# Swaps in a minibinder against a Burkholderiaceae Fic family protein

A tyrosine stands out from a helix of this Fic family protein from Burkholderiaceae, with an isoleucine and a phenylalanine further along and acidic side chains around them. A 91-residue minibinder is designed against this surface. All structures and outcomes here come from computation, and none from measurement.

Target: MFDPFGDYETRGYLRNVDGIKDSDEVKYIEHGFFESNLDAALTYLHAIRGSITYLHFLEVHRILFGEFYPWAGHDRHALGVGRLVGKGQRIQFECSELCQRAVEWGLSAGNNPKTMREKPGMVMGAFAWGHPFLDGNGRTMLLVHAELCHRAGFAIN

Starting binder: SLDFENDEEYRENKARIIKAASRVLLSFRRQGITLTDILNNPELRREYAEAVVLDAAGDEADDEFRELVKEIIEERFEFYLLDFSPSLLFQ

A model of the two together, with the target as the first chain:
Amino acid sequence: MFDPFGDYETRGYLRNVDGIKDSDEVKYIEHGFFESNLDAALTYLHAIRGSITYLHFLEVHRILFGEFYPWAGHDRHALGVGRLVGKGQRIQFECSELCQRAVEWGLSAGNNPKTMREKPGMVMGAFAWGHPFLDGNGRTMLLVHAELCHRAGFAIN
Amino acid sequence: SLDFENDEEYRENKARIIKAASRVLLSFRRQGITLTDILNNPELRREYAEAVVLDAAGDEADDEFRELVKEIIEERFEFYLLDFSPSLLFQ
């Protein structure tokens, strides 16, 4: 049971601005904020001058989810929760103390247009391995990855 | 080119309406009115829709925008019932 803040008994659903515990309702509201903030997050990324940094990666998450999750834009290390997280029995992500380093390794590669064109999957894999947030990692990393692809002059399905 | 402008305007309006719908849902929740209450009560549906119009466009929303709000809200209710909580229809 994943309840990193200890706020919920059965589902371990994440702390939100109204303490909603129904997982279907939480997912519905979260999706609404994601969908309505998608263009703002892409505009933010497109406006960045120079390399995309870890703080920019965190800010995308805050733009997407900050109206609903008080922890949006903060990684597991800063929150002091979710030191070890995984998916099922086979997938374990980087520990919270190292999640920034893992994402920064992906950004270093992805900010180089030649590397991004040659190995876009490696960049995505580094973001996925870093897994810095309690939730919303996939949507955040896809937007950052899409901007890196755009800068390198291509799009990925 | 007009198709691109219409599509972009629709997308922008839809995003604005969805954000308003999400904020208003939270506001209703703070008053003790759940999404299930709204789904099952025609008066609450009307109140919710009017609150969404006000949040998204204020007092000066025209009839076309009001109709778009109603359309998008009903699409989102259907999306919720089919994709997130089909069990609410049976339990």
């Amino acid at each position: 049971m994943f309840d990193p803040f200890g706020d919920y008994e059965t589902r371990g659903y994440l702390r939100n601005v109204d303490g909603i515990k129904d997982s279907d309702e939480v997912k519905y509201i979260e999706h609404g904020f994601f969908e309505s903030n998608l263009d703002a997050a892409l505009t933010y990324l497109h406006a960045i001058r120079g390399s995309i940094t870890y703080l920019h990666f965190l800010e995308v998450h805050r733009i997407l989810f900050g109206e609903f999750y008080p922890w949006a834009g903060h990684d597991r290390h800063a929150l002091g929760v979710g030191r070890l997280v995984g998916k099922g029995q086979r997938i374990q992500f980087e520990c919270s103390e190292l999640c920034q380093r893992a994402v920064e390794w992906g950004l270093s590669a992805g900010n180089n247009p030649k590397t991004m064109r040659e190995k876009p999957g490696m960049v995505m894999g580094a973001f996925a391995w870093g897994h810095p947030f309690l939730d919303g990692n996939g949507r955040t990393m896809l937007l950052v990855h899409a901007e890196l692809c755009h800068r390198a002059g291509f799009a990925i399905n | 080119s007009l198709d691109f402008e219409n599509d972009e305007e629709y997308r922008e309006n839809k995003a604005r309406i969805i954000k308003a719908a999400s904020r208003v849902l939270l506001s209703f929740r703070r008053q003790g009115i759940t999404l299930t209450d709204i789904l099952n009560n025609p008066e609450l549906r009307r109140e919710y829709a009017e609150a969404v119009v006000l949040d998204a466009a204020g007092d000066e929303a025209d009839d076309e925008f009001r109709e778009l709000v109603k359309e998008i809200i009903e699409e989102r209710f259907e999306f919720y019932l089919l994709d997130f909580s089909p069990s609410l229809l049976f339990q």

The binder lays helix 1 across target Ile29 and Phe33, while its helices 2 and 4 meet target Tyr28. Each mutant is made from the running best, initially the starting binder, and its swaps carry forward only if it improves on that design.

## p.Lys14Ile + p.Tyr80Phe

The complex bearing p.Lys14Ile + p.Tyr80Phe is predicted to be looser than with the running best. The binder docks differently. Its helix 1 residue 14 grazes target Leu42 instead of Glu35, and its helix 4 residue 80 leaves target Asp24 and Tyr28 for Arg139 and Leu142. Either swap could cause the move.

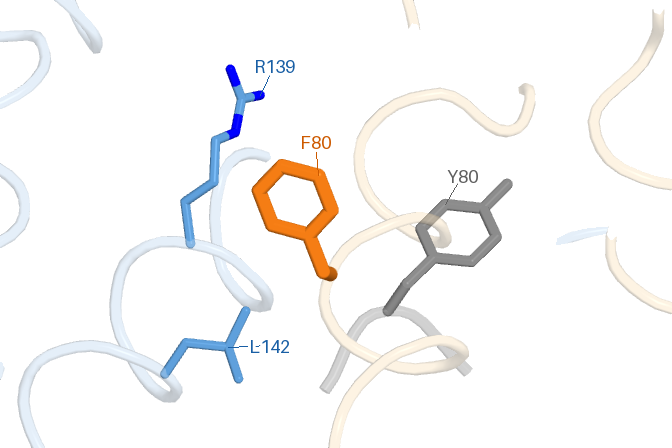
p.Tyr80Phe near target Arg139 and Leu142, with the old binder laid onto the new pose, the old side chain gray, the new one orange and target residues blue. Dashes in these pictures mark polar contacts in a single prediction; the text follows the consensus of the predictions, so the two can differ.

## p.Phe79Arg + p.Phe84Ala

The predicted effect of p.Phe79Arg + p.Phe84Ala on binding is an improvement. In binder helix 4, both phenylalanines lie against target His31, with Phe84 also reaching target Lys27 and Tyr28. Neither replacement holds a steady contact. Binder Leu35 now meets target Glu25, and binder Arg76 trades a backbone hydrogen bond for another to target Tyr28. These shifts do not clearly explain the gain. Both swaps carry forward.

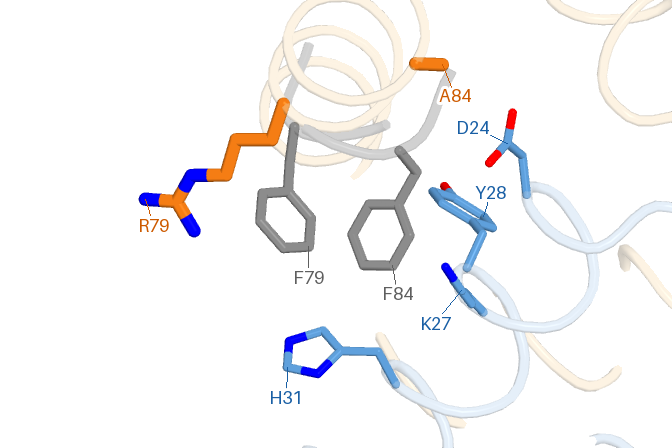
p.Phe79Arg + p.Phe84Ala beside target Asp24, Lys27, Tyr28 and His31.

## p.Leu26Arg + p.Tyr80Phe

With p.Leu26Arg + p.Tyr80Phe, the binder is expected to bind far less tightly, and no reliable pose emerges. Binder Leu26, in helix 1, nestles among target Val17, Asp18, Ile29, Phe33 and Phe68. Burying a charge in that mostly nonpolar patch is probably costly, though the hydroxyl lost from binder Tyr80 may also matter.

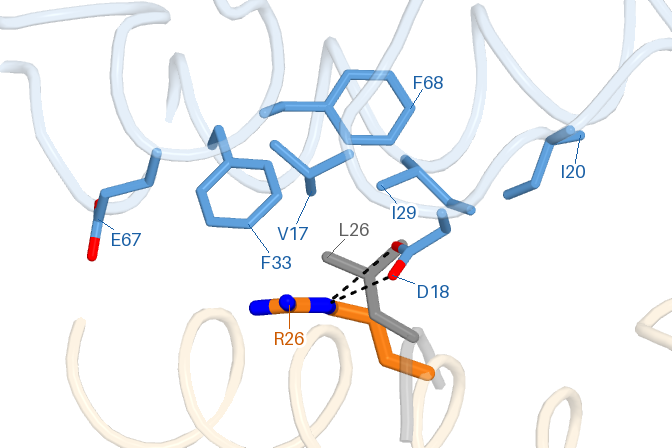
p.Leu26Arg among target Val17, Ile29, Phe33 and Phe68.

## p.Ile18Thr + p.Arg30Glu

When p.Ile18Thr + p.Arg30Glu is introduced, predicted binding declines sharply. Both sit in binder helix 1. Ile18 covers target Gly32, Glu35 and Ser36, whereas the smaller threonine misses Glu35. Binder Arg30 forms a salt bridge with target Asp18, and glutamate presumably turns that attraction into repulsion.

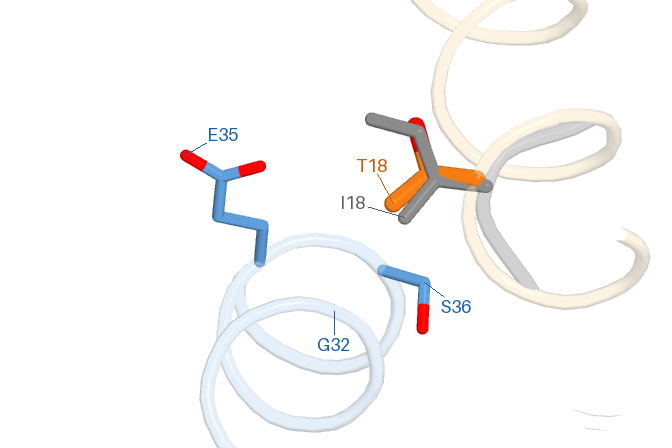
p.Ile18Thr against target Gly32, Glu35 and Ser36.

## p.Ile18Thr + p.Tyr80Phe

After p.Ile18Thr + p.Tyr80Phe, the binder is predicted to bind much more loosely. Binder Thr18 again misses target Glu35, while binder Phe80 keeps the tyrosine's contacts with target Asp24 and Tyr28. A hydrogen bond from binder Arg76 to target Tyr28 disappears. Threonine may be too small and polar here, but it is never tested alone.

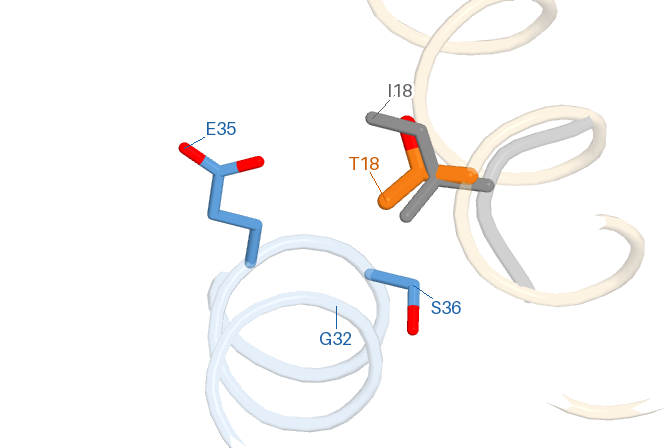
p.Ile18Thr beside target Gly32, Glu35 and Ser36.

## p.Lys19Gln + p.Leu35Glu

The model suggests that p.Lys19Gln + p.Leu35Glu leaves affinity far lower than before, with no dependable pose. Binder Lys19, in helix 1, hydrogen-bonds to target Asn37 and pairs with target Glu67, a salt bridge that neutral glutamine cannot make. In binder helix 2, Leu35 rests on target Glu25 and Tyr28, so glutamate would bring like charges together.

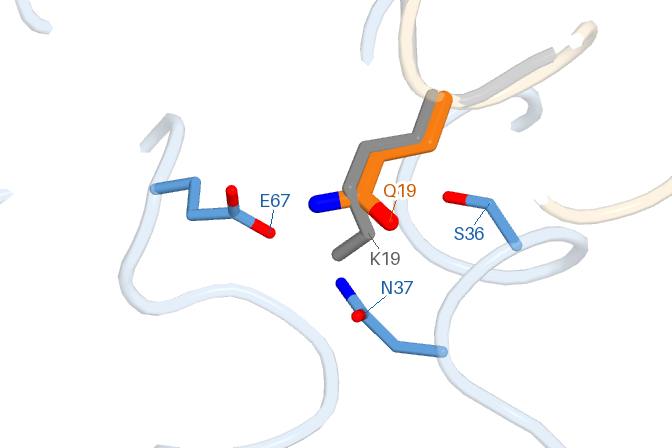
p.Lys19Gln laid onto the earlier design's pose, near target Ser36, Asn37 and Glu67.

## p.Arg29Val + p.Arg30Lys

The complex bearing p.Arg29Val + p.Arg30Lys is predicted to be much looser. Binder Arg29, in helix 1, lies along target Ile20 and forms a salt bridge with target Glu25, but valine reaches only Ile20. Binder Lys30 stays positive yet scarcely meets target Asp18. Losing both bridges suggests that reach and shape matter alongside charge.

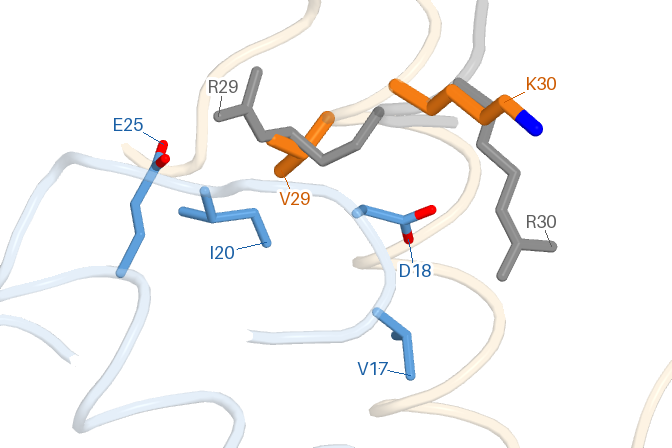
p.Arg29Val + p.Arg30Lys facing target Asp18, Ile20 and Glu25.

## p.Lys19His + p.Leu26Lys

The computed effect of p.Lys19His + p.Leu26Lys is a large reduction in binding, and the pose is uncertain. At binder position 19, the shorter, mostly neutral histidine is unlikely to keep the bridge to target Glu67. At binder position 26, lysine would carry a charge toward target Ile29 and Phe33. Either could be responsible.

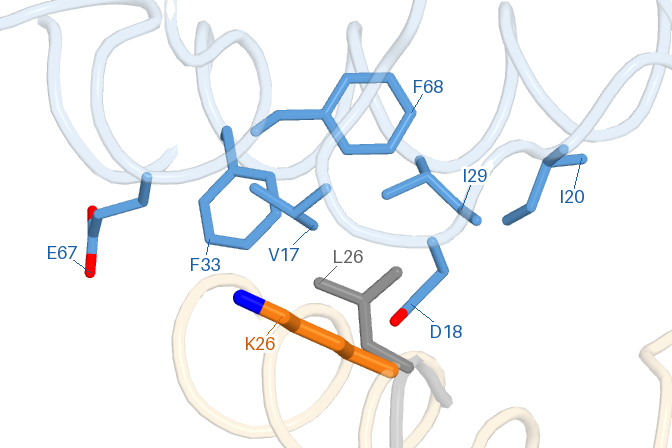
p.Leu26Lys laid onto the earlier design's pose, among target Val17, Ile29, Phe33 and Phe68.

## p.Leu25Gln + p.Phe77Leu

With p.Leu25Gln + p.Phe77Leu, the binder is expected to bind far less tightly. Glutamine at binder position 25, in helix 1, still touches target Tyr28 and Ile29, but offers them a polar amide in place of hydrocarbon. In binder helix 4, Leu77 only brushes the target Tyr28 that Phe77 leans on. Both swaps plausibly thin the nonpolar cover around that ring.

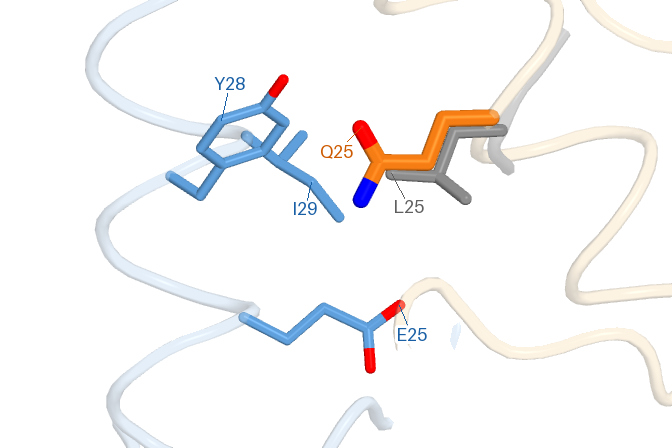
p.Leu25Gln beside target Glu25, Tyr28 and Ile29.

## p.Lys19Gln + p.Leu26Trp

When p.Lys19Gln + p.Leu26Trp is introduced, predicted binding falls steeply and no trustworthy pose remains. Tryptophan keeps binder position 26 nonpolar but may be too bulky beside target Ile29 and Phe33. Binder Gln19 also lacks the charge to pair with target Glu67, so bulk cannot be singled out.

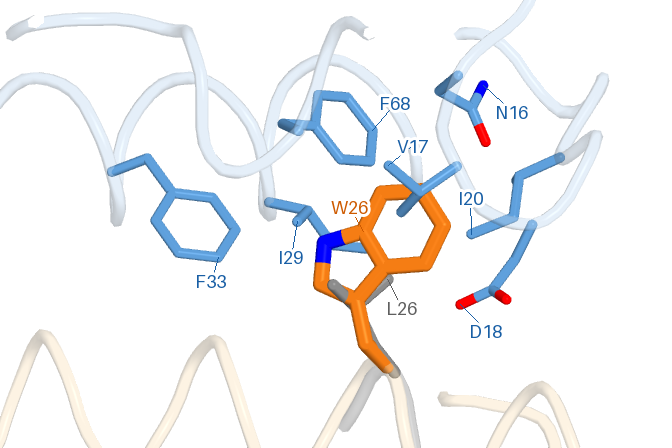
p.Leu26Trp laid onto the earlier design's pose, among target Val17, Ile29, Phe33 and Phe68.

## p.Ile18Phe

After p.Ile18Phe, the binder is predicted to bind about as before. The ring covers the same target Gly32, Glu35 and Ser36, suggesting room for a larger nonpolar group, perhaps because glycine has no side chain. Elsewhere, binder Ser22 gains a hydrogen bond to the backbone of target Ile29, while binder Lys19 loses its bond to target Asn37. The running best keeps Ile18.

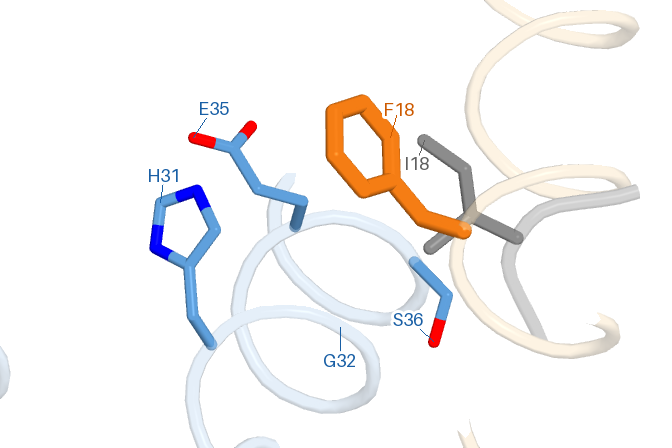
p.Ile18Phe over target His31, Gly32, Glu35 and Ser36.

## p.Arg29His + p.Arg76Ile

The model suggests that p.Arg29His + p.Arg76Ile leaves affinity lower than before. Binder His29 keeps target Ile20 but loses the bridge to target Glu25. In binder helix 4, Ile76 still touches target Tyr28 but cannot make arginine's hydrogen bonds to it. Nonpolar contact apparently does not replace these polar links.

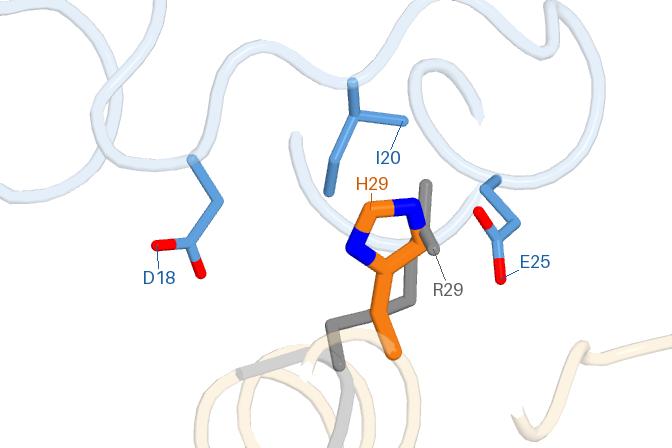
p.Arg29His near target Asp18, Ile20 and Glu25.

## p.Arg23Phe

The complex bearing p.Arg23Phe is predicted to be tighter. Binder Arg23, in helix 1, bridges to target Glu67 in the starting design, but in the running best it only rests on target Phe33. Phenylalanine touches both. A nonpolar side chain probably suits the target's ring better than an unpaired charge does. The swap is kept.

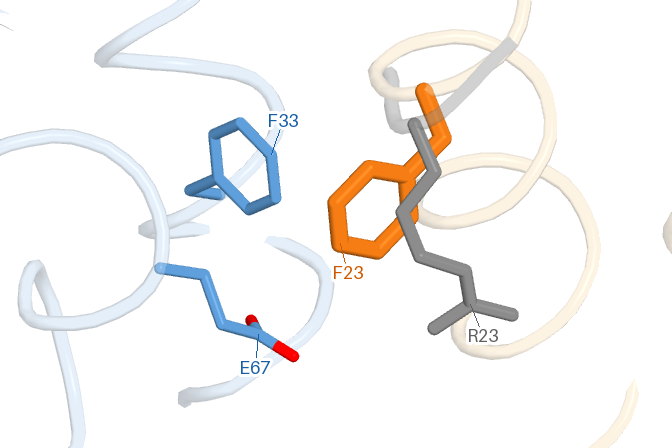
p.Arg23Phe against target Phe33 and Glu67.

## p.Ser22Thr + p.Phe23Leu

The predicted effect of p.Ser22Thr + p.Phe23Leu is a further improvement. In binder helix 1, Ser22 touches target Phe33, and threonine, with its extra methyl, also reaches target Ile29. Binder Leu23 gives up target Glu67 but stays on Phe33, which binder Lys19 now meets too. The pair may fit this patch more snugly, though neither swap is isolated. Both carry forward.

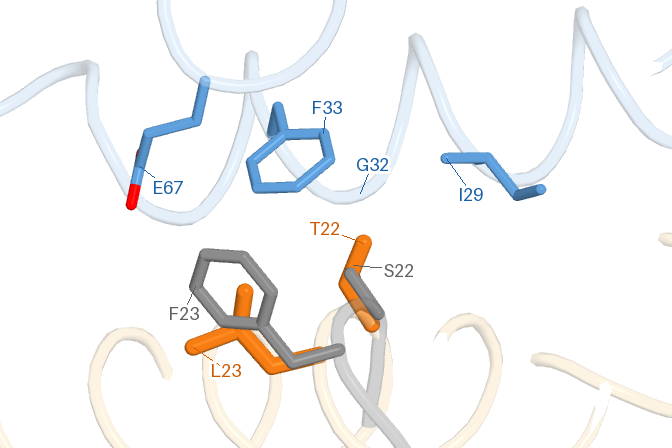
p.Ser22Thr + p.Phe23Leu around target Ile29, Gly32, Phe33 and Glu67.

## p.Ile18Glu

With p.Ile18Glu, the binder is expected to bind far less tightly. Of the isoleucine's contacts, glutamate retains only target Ser36, and it places a negative charge near target Glu35. Binder Thr22 also loses target Ile29, and binder Leu35 loses target Glu25. Repulsion and lost nonpolar cover are the likely causes.

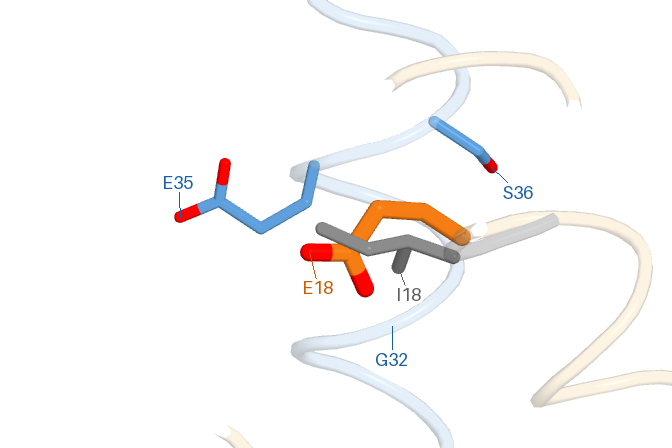
p.Ile18Glu near target Gly32, Glu35 and Ser36.

## p.Ile18Met + p.Arg30Asp

When p.Ile18Met + p.Arg30Asp is introduced, predicted binding declines sharply. Binder Met18 preserves the contacts with target Gly32, Glu35 and Ser36. Binder Asp30 replaces the salt bridge to target Asp18 with a like-charge encounter, making it the likelier cause. Binder Arg76 also loses polar links to target Tyr28 and Glu35.

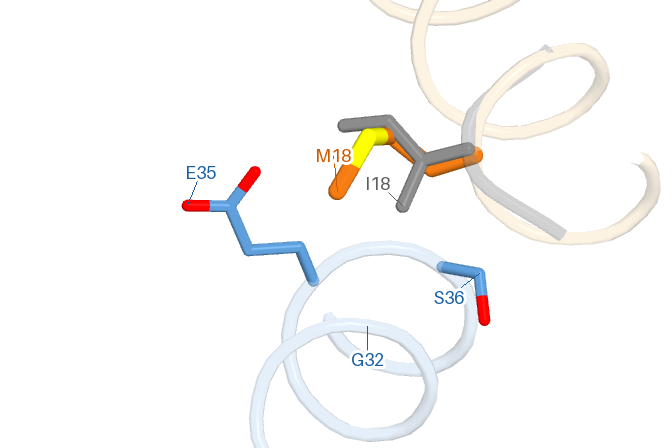
p.Ile18Met over target Gly32, Glu35 and Ser36.

## p.Leu26Gly + p.Tyr80Asn

After p.Leu26Gly + p.Tyr80Asn, the binder is predicted to bind much more loosely. Glycine at binder position 26 abandons target Ile29 and Phe33, only grazes target Asp18, and may weaken helix 1. Binder Asn80 keeps target Tyr28 but misses Asp24, and binder Arg76 loses its hydrogen bonds to Tyr28. Both smaller residues probably leave gaps.

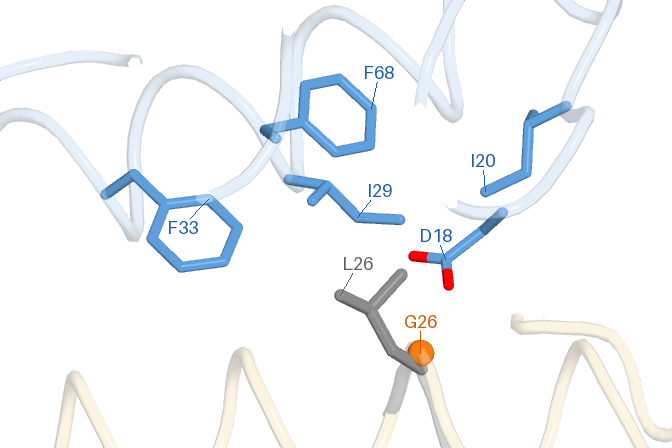
p.Leu26Gly near target Asp18, Ile29, Phe33 and Phe68.

## What this target wants

The best design overall carries p.Ser22Thr + p.Arg23Leu + p.Phe79Arg + p.Phe84Ala. Its interface is confidently modelled, and it is predicted to bind far better than the starting binder.

Final binder: SLDFENDEEYRENKARIIKAATLVLLSFRRQGITLTDILNNPELRREYAEAVVLDAAGDEADDEFRELVKEIIEERFERYLLDASPSLLFQ

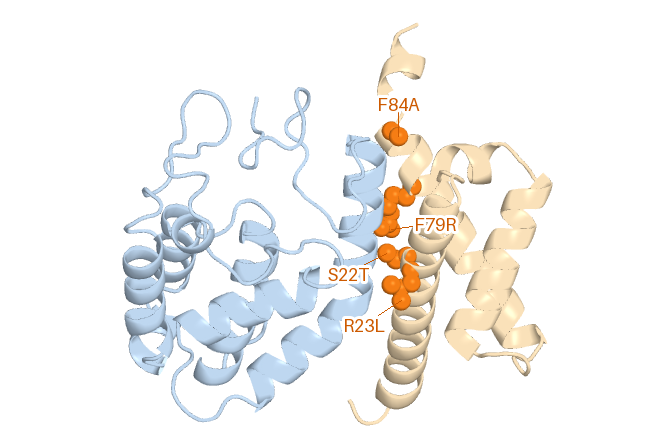
The whole final complex, with the target pale blue, the binder pale orange and side chains that differ from the start as orange spheres.

The predictions favor a nonpolar core on binder helix 1, with Thr22, Leu23, Leu25 and Leu26 covering target Tyr28, Ile29 and Phe33. Binder position 18 suits isoleucine or phenylalanine over target Gly32. Binder Leu35, Arg76 and Tyr80 surround target Tyr28, with the arginine supplying hydrogen bonds.

Around the core, the predictions favor long, positive side chains. Binder Lys19 pairs with target Glu67, binder Arg29 with target Glu25, and binder Arg30 with target Asp18. Binder Arg76 and, in the final model, Arg79 pair with target Glu35.

The predictions disfavor acids at binder positions 18, 30 and 35, the loss of those salt bridges, a polar residue at binder position 25, and charged, very bulky or absent side chains at binder position 26. Most of these warnings rest on paired swaps, and only the one against glutamate at binder position 18 comes from a swap made alone.